Changing a minibinder against a phage protein

The target, a phage protein or possibly one domain of it: MAQVRKLNRILTIEECKIDDFLEMGYDLIDETGKVVRYGKSLNVKDLIAENNILRSKVESLEEENKQLKEKNKLTKK

The starting minibinder, 79 residues long: SDANLSPAARAFVRRNRAFYRRLLNMSGEDAMDALEDFLEENGVPDELHAELLMGPSGRAPKSGAAFLRNIRDSLRAAQ

In silico complex, binder last:
Amino acid sequence: MAQVRKLNRILTIEECKIDDFLEMGYDLIDETGKVVRYGKSLNVKDLIAENNILRSKVESLEEENKQLKEKNKLTKK
Amino acid sequence: SDANLSPAARAFVRRNRAFYRRLLNMSGEDAMDALEDFLEENGVPDELHAELLMGPSGRAPKSGAAFLRNIRDSLRAAQ
């Protein structure tokens, strides 16, 4: 039996099905969750959406970090 | 024999015939995502989950159109 993962879905499958699942975009993982073989590229729409979400998060954290640094400069003497 | 579904898979498709017919009205990519979500929501065993994704052919669809063909074949096999 082998484990394959796509997004949050993890399936335990027969080893003879590994290549078919890789073609459907699943990754082959070991029992610690490390990727052993990467599957076919994910759907472009899904990648764009994830990229946009991550980019927004980075921008928000960078702004928060900047504000925290400015606050530290202005703290009591 | 040719491509076929296990008895459990045929029963699942028969039980959910209306949902399967709705998949045929979607793009193949949307239908695949919808089926994956539906199988997860129904808590099907992993072997059945894998079988239902591949359909009677037992092979990965290479396109959205091929996936929709698998859905039609699953409905046929489950009659």
């Amino acid at each position: 039996m082998a484990q394959v993962r796509k997004l949050n879905r993890i399936l335990t499958i027969e080893e003879c099905k590994i290549d078919d699942f890789l073609e459907m975009g699943y990754d082959l993982i070991d029992e610690t969750g490390k990727v052993v073989r990467y599957g076919k590229s994910l759907n472009v729409k899904d990648l764009i959406a994830e990229n946009n979400i991550l980019r927004s998060k980075v921008e928000s954290l960078e702004e928060e970090n900047k504000q925290l640094k400015e606050k530290n400069k202005l703290t009591k003497k | 024999s040719d491509a076929n579904l296990s008895p459990a898979a045929r029963a699942f498709v028969r039980r959910n015939r209306a949902f399967y017919r709705r998949l045929l009205n979607m793009s193949g990519e949307d239908a695949m995502d919808a089926l994956e979500d539906f199988l997860e929501e129904n808590g099907v065993p992993d072997e059945l989950h894998a079988e239902l994704l591949m359909g009677p052919s037992g092979r990965a669809p290479k396109s959205g159109a091929a996936f929709l063909r698998n859905i039609r074949d699953s409905l046929r096999a489950a009659q």

The site on the target has a strand region, carrying K6, R9, L11 and T12, and a helical face, carrying K17, D20, F21, E23 and M24, with E14 and Y26 in loops. At the start, the binder's second helix faces target K6, R9 and Y26, its third helix runs from target L11 to M24, and the loop that follows rests on target D20 and M24.

All structures and outcomes here are computed rather than measured, with each effect judged by comparing modelled interfaces. Each mutant is made from the best binder so far, the incumbent, and compared with it.

1. What does M54→L do in the binder's third helix? Computed binding goes up sharply. Methionine lies against target D20, F21 and M24, while leucine keeps F21 and M24 and trades D20 for K17. Its compact, less flexible side chain probably fits this hydrophobic patch better. Although binder D46 stops packing against target T12, this mutant becomes the incumbent.

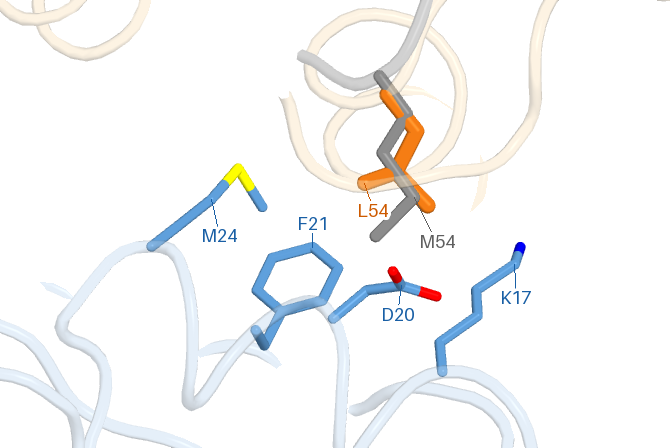
M54→L beside target K17, D20, F21 and M24, with the old side chain in gray, the new one in orange and target residues in blue. Here and below, any dashes link polar atoms that lie close in one sampled model; the text counts only contacts that most of the models share.

2. How does L53→I + L54→P fare? It is predicted to bind far worse. In the incumbent, both leucines touch target F21, and binder L54 also reaches target K17 and M24. The mutant cannot be placed reliably on the target. Proline may disrupt the third helix, though its effect is not separated from that of isoleucine.

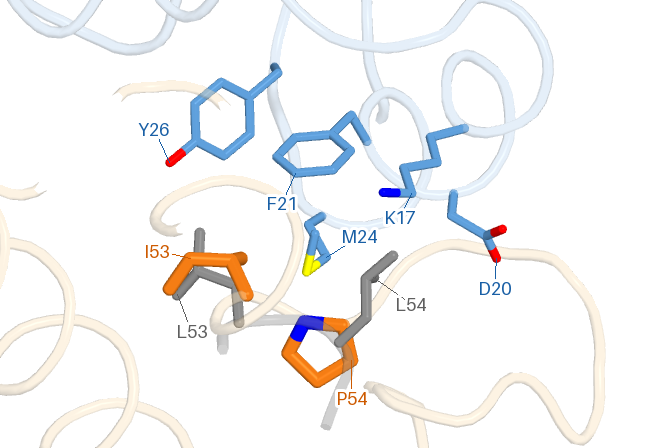
L53→I + L54→P, laid onto the earlier design's pose, near target K17, D20, F21, M24 and Y26.

3. What comes of A50→M + A60→N? Computed binding drops steeply, and no dependable complex emerges. Binder A50 sits against target F21, while A60, in the loop, touches target D20, E23 and M24 and forms a backbone hydrogen bond to D20. Either alanine may occupy a space too tight for its larger replacement.

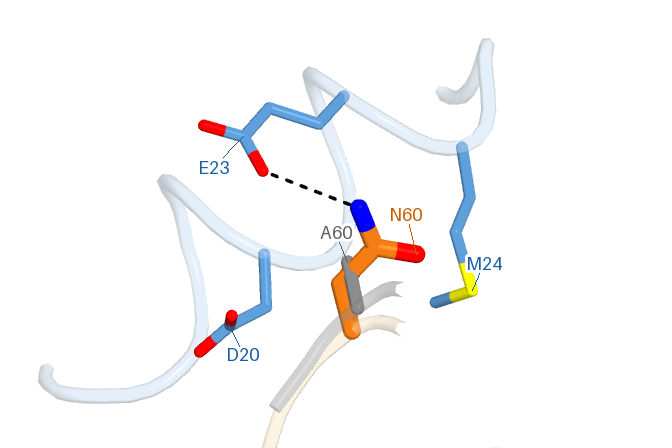
A60→N with target D20, E23 and M24.

4. What happens with P7→K + H49→Q? The mutant is predicted to bind better, and both changes are carried forward. Binder position 7, in the first helix, has no lasting contact with the target either way. Glutamine at 49 rests on target L11 as histidine does, and binder A60 loses its contact with target M24. These contacts do not explain the gain.

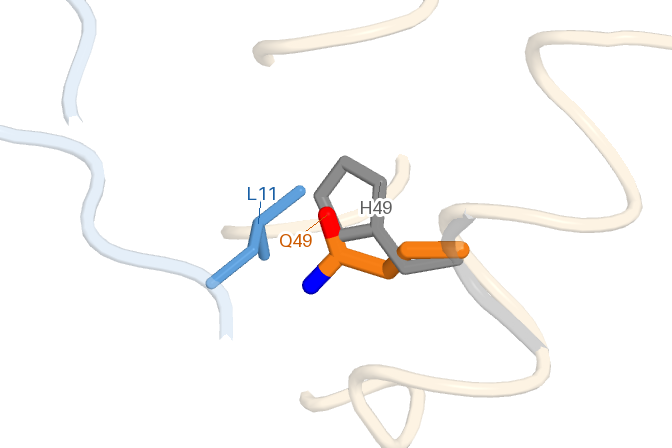
H49→Q next to target L11.

5. Where does L54→I + P56→A lead? Computed binding goes down. Isoleucine keeps target K17 and F21 but exchanges M24 for D20, while binder position 56 remains out of steady contact. Binder L53 picks up target M24, but the loop's A60 and P61 let go of target D20 and M24, and binder D2 approaches the like-charged target E14. A loosened loop could account for the decline, and either change could cause it.

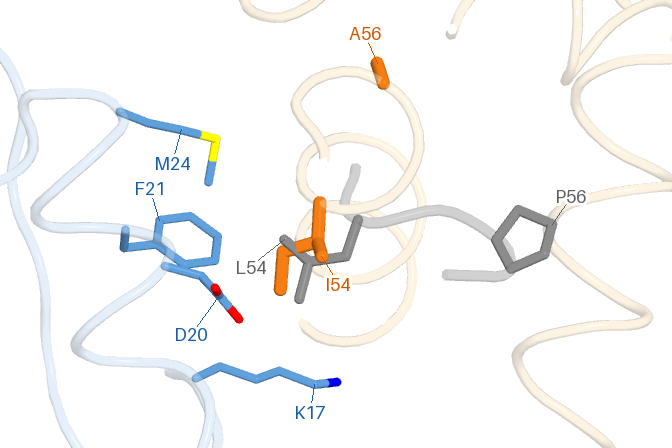
L54→I + P56→A with target K17, D20, F21 and M24.

6. What is the effect of E36→Y + E47→D? This pair is predicted to bind much worse. Binder E36, in the second helix, forms salt bridges with target K6 and R9 and a hydrogen bond to Y26, whereas binder E47 sits near another acid, target E14. The mutant's placement is uncertain. Losing the charge at 36 is a plausible cause, though this pair cannot establish it.

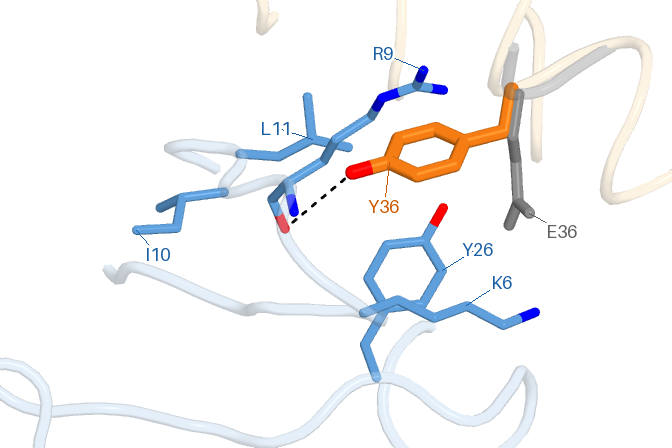
E36→Y among target K6, R9, I10, L11 and Y26.

7. Does E51→L + R59→I alter the prediction? Yes, computed binding falls a long way. Binder position 51 has no steady partner before or after, and loop position 59 only grazes target D20 in both designs. Binder L53 and L54 even gain contacts, with target M24 and D20 respectively. The contacts leave the loss unexplained, although making two charged positions hydrophobic may unsettle the binder's surface.

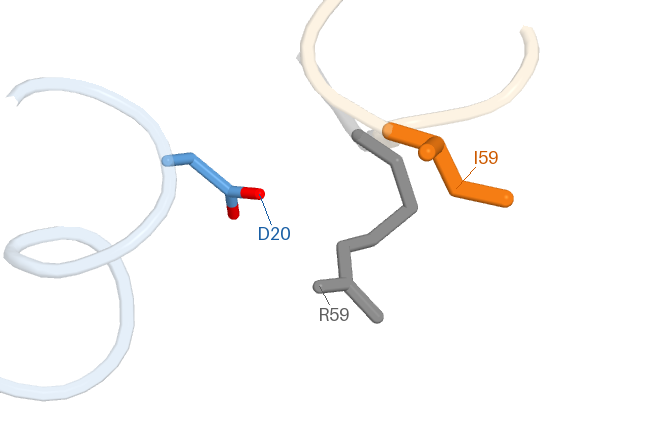
R59→I near target D20.

8. What about R21→E in the binder's first helix? Computed binding is essentially unchanged. Neither arginine nor glutamate makes regular contact with the target, which probably explains why reversing the charge matters so little. The incumbent keeps its arginine.

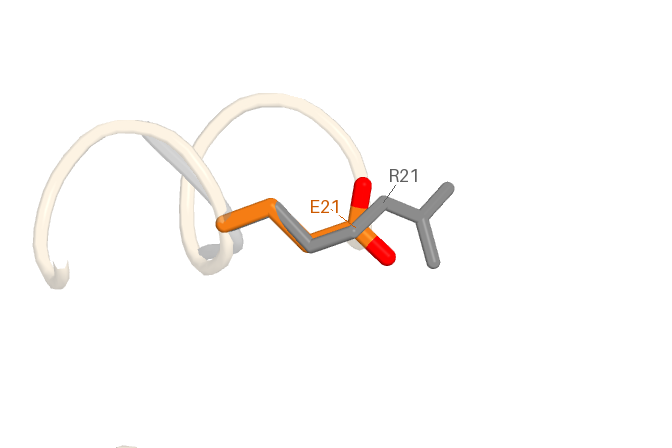
R21→E, with no target residue close enough to be drawn.

9. How does the reversal L54→M compare? It is predicted to bind worse. Methionine again touches target D20 instead of K17 while keeping F21 and M24. Binder L53 and A60 both gain contact with target M24, yet that does not make up the difference. As in the first mutant, a single change points to leucine as the better fit.

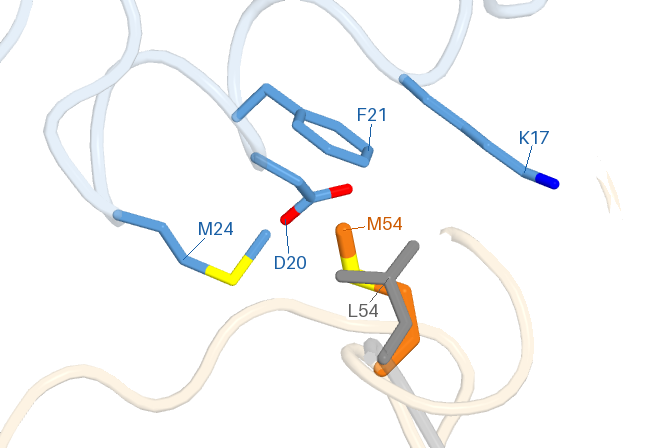
L54→M beside target K17, D20, F21 and M24.

10. What follows from E36→W + P61→Y? Computed binding goes down heavily, with no trustworthy arrangement of the two chains. Tryptophan cannot replace the salt bridges from binder E36 to target K6 and R9, and tyrosine removes a rigid loop proline that leans on target M24. Either loss could contribute.

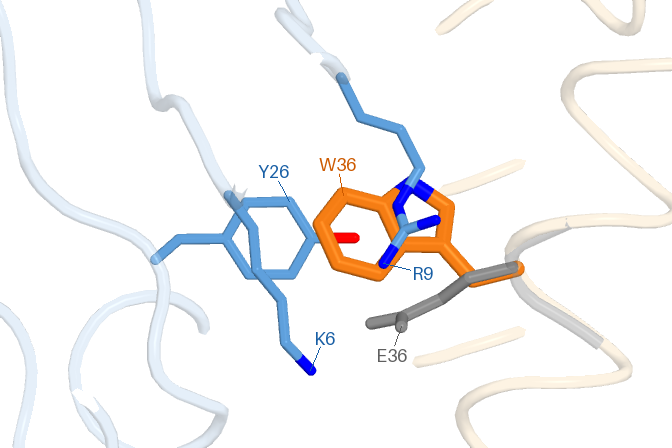
E36→W, laid onto the earlier design's pose, with target K6, R9 and Y26.

11. What does E36→Q do by itself? The mutant is predicted to bind far worse. Glutamine still touches target R9 and hydrogen-bonds to it, but the salt bridges to K6 and R9 and the hydrogen bond to target Y26 are gone. Since glutamine is almost the same size as glutamate, the negative charge appears to be what this basic site needs.

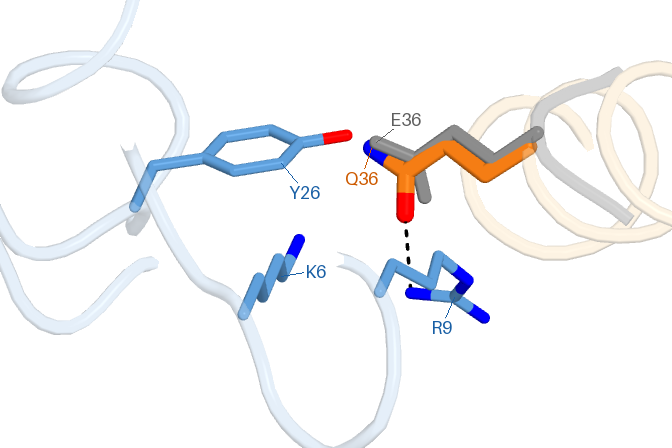
E36→Q facing target K6, R9 and Y26.

12. How does Q49→W + A60→R turn out? Computed binding is much lower. Tryptophan keeps target L11 and adds R9. Arginine forms a salt bridge with target E23 but gives up alanine's packing and backbone hydrogen bond to target D20. Binder L53 gains target M24, binder L54 trades target F21 for D20, and binder E36 stops packing against target R9. The larger side chains may win their new contacts by shifting the established interface.

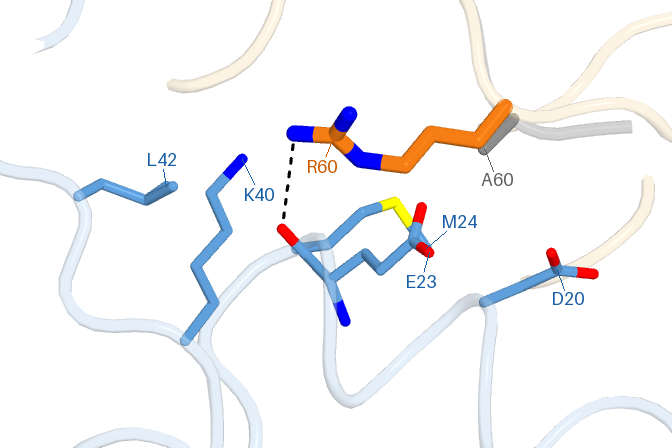
A60→R, with the old binder laid onto the new pose, near target D20, E23, M24, K40 and L42.

13. And E36→D + D37→E, both in the second helix? The swap is predicted to bind worse. Aspartate at 36 keeps the salt bridges to target K6 and R9 and the hydrogen bond to Y26, and adds a backbone hydrogen bond to R9, but no longer packs against K6. Binder position 37 loses its salt bridge to target R9. With total charge unchanged, the reach of one or both acids seems to matter.

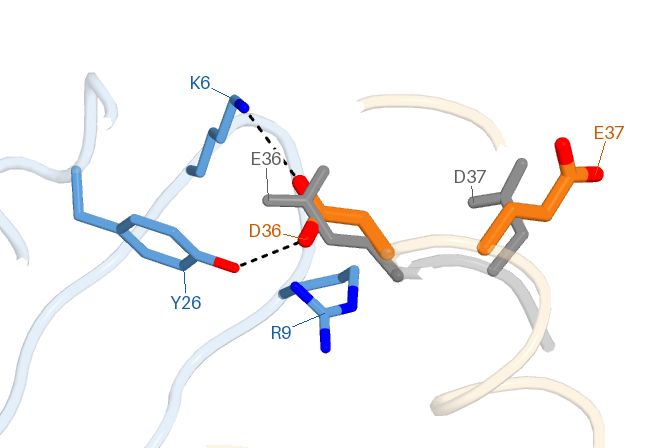
E36→D + D37→E with target K6, R9 and Y26.

14. What results from E36→F alone? Computed binding goes down by a wide margin. The ring lies against target R9, L11 and Y26 but makes none of glutamate's salt bridges or hydrogen bonds. Hydrophobic contact appears to be a poor substitute for charge pairing here.

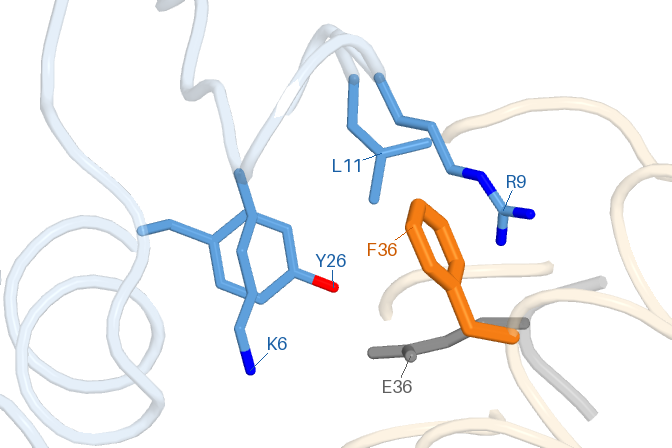
E36→F among target K6, R9, L11 and Y26.

15. What does L54→K + P61→N bring? The mutant is predicted to bind much worse, and its position on the target is unresolved. In the incumbent, both residues touch target M24, and the leucine also meets target K17 and F21. Polar replacements probably cover this patch poorly, and the new lysine may be repelled by target K17, but neither change is tested alone.

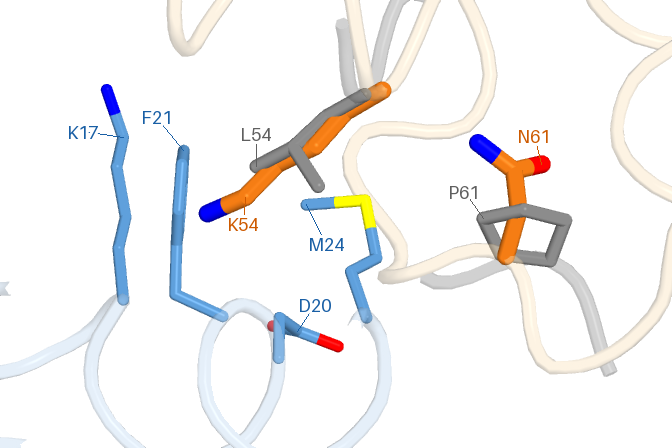
L54→K + P61→N, laid onto the earlier design's pose, near target K17, D20, F21 and M24.

16. How does E29→A + E40→Q, in the second helix, perform? Computed binding goes up, and the mutant takes over as incumbent. Binder position 29 has no steady contact in either form. Binder E40 pairs with target R9 in the starting design but no longer does so by this stage, and glutamine merely brushes target N8 and R9. Shedding unpaired negative charge may help, but the contacts offer no clear explanation.

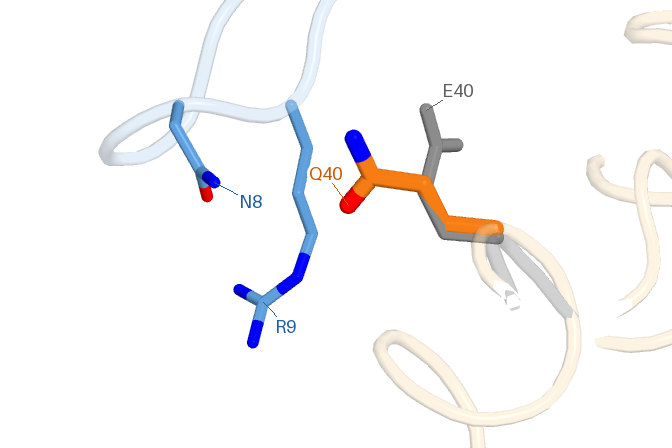
E40→Q near target N8 and R9.

17. What happens with D46→Y + E51→Y in the third helix? Computed binding falls sharply. Binder D46 touches target L11 and hydrogen-bonds to the backbone of T12, whereas tyrosine lies against both without that bond. Binder position 51 loses only a glancing contact with target K17. The missing hydrogen bond is a reasonable suspect, though either tyrosine could be responsible.

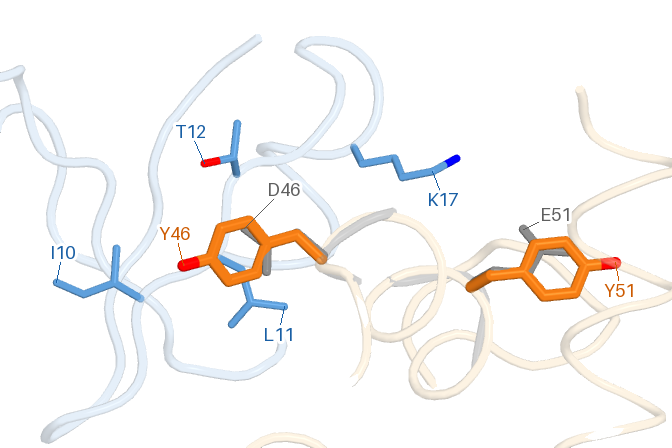
D46→Y + E51→Y with target I10, L11, T12 and K17.

18. Where does L53→F + K62→H leave the design? It is predicted to bind far worse. Phenylalanine keeps target F21 and adds M24, which binder A60 now touches too. Meanwhile, loop position 62 loses a faint contact with target E23, and binder E36 stops packing against target K6. The larger ring may nudge the binder out of place, but these modest shifts do not clearly explain so large a loss.

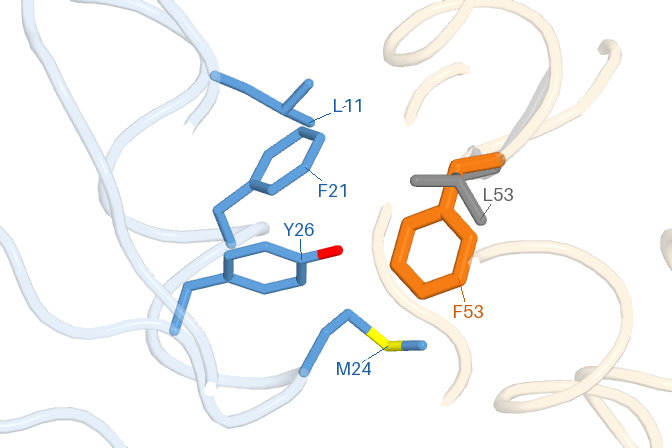
L53→F among target L11, F21, M24 and Y26.

The best design overall is mutant 16, which carries P7→K + E29→A + E40→Q + H49→Q + M54→L. Its interface is modelled with confidence, and it is predicted to bind far better than the starting design.

Its sequence: SDANLSKAARAFVRRNRAFYRRLLNMSGADAMDALEDFLQENGVPDELQAELLLGPSGRAPKSGAAFLRNIRDSLRAAQ

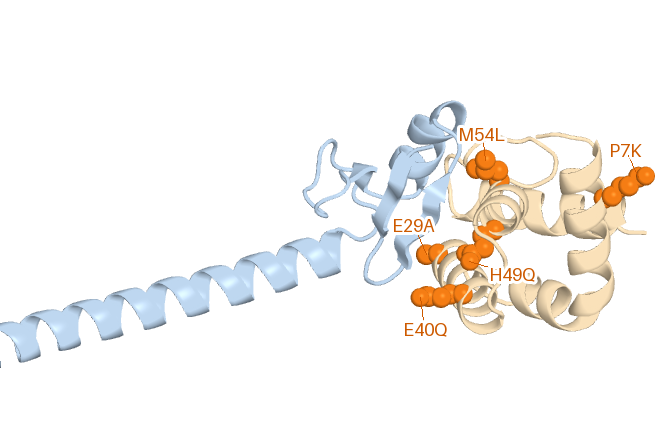
The whole final complex, with the target in pale blue, the binder in pale orange and side chains that differ from the start as orange spheres.

What does this target want from a binder? At the strands, the predictions favor well-placed acids: binder E36 against target K6, R9 and Y26, binder D37 paired with target R9, and binder D46 bonded to the backbone of target T12. The evidence is firmest at 36, where glutamine or phenylalanine alone causes a large predicted loss.

On the helical face, they favor moderately sized hydrophobic side chains. Leucine at binder position 54 outperforms methionine against target K17, F21 and M24. Around it, binder A50 and L53 cover target F21, binder M32 and P61 cover target M24, and the small binder A60 holds the loop against target D20. Binder K7 with Q49, which rests on target L11, and binder A29 with Q40 are supported only as pairs.

The predictions argue against neutralizing binder position 36 and, on the evidence of paired changes, against proline or lysine at 54, bulkier residues at 46, 49, 50, 53 or 60, and hydrophobic replacements at 51 and 59. Several mutants gain contacts while their computed binding goes down, so preserving the charge pairs and the close fit appears to count for more than touching more of the target.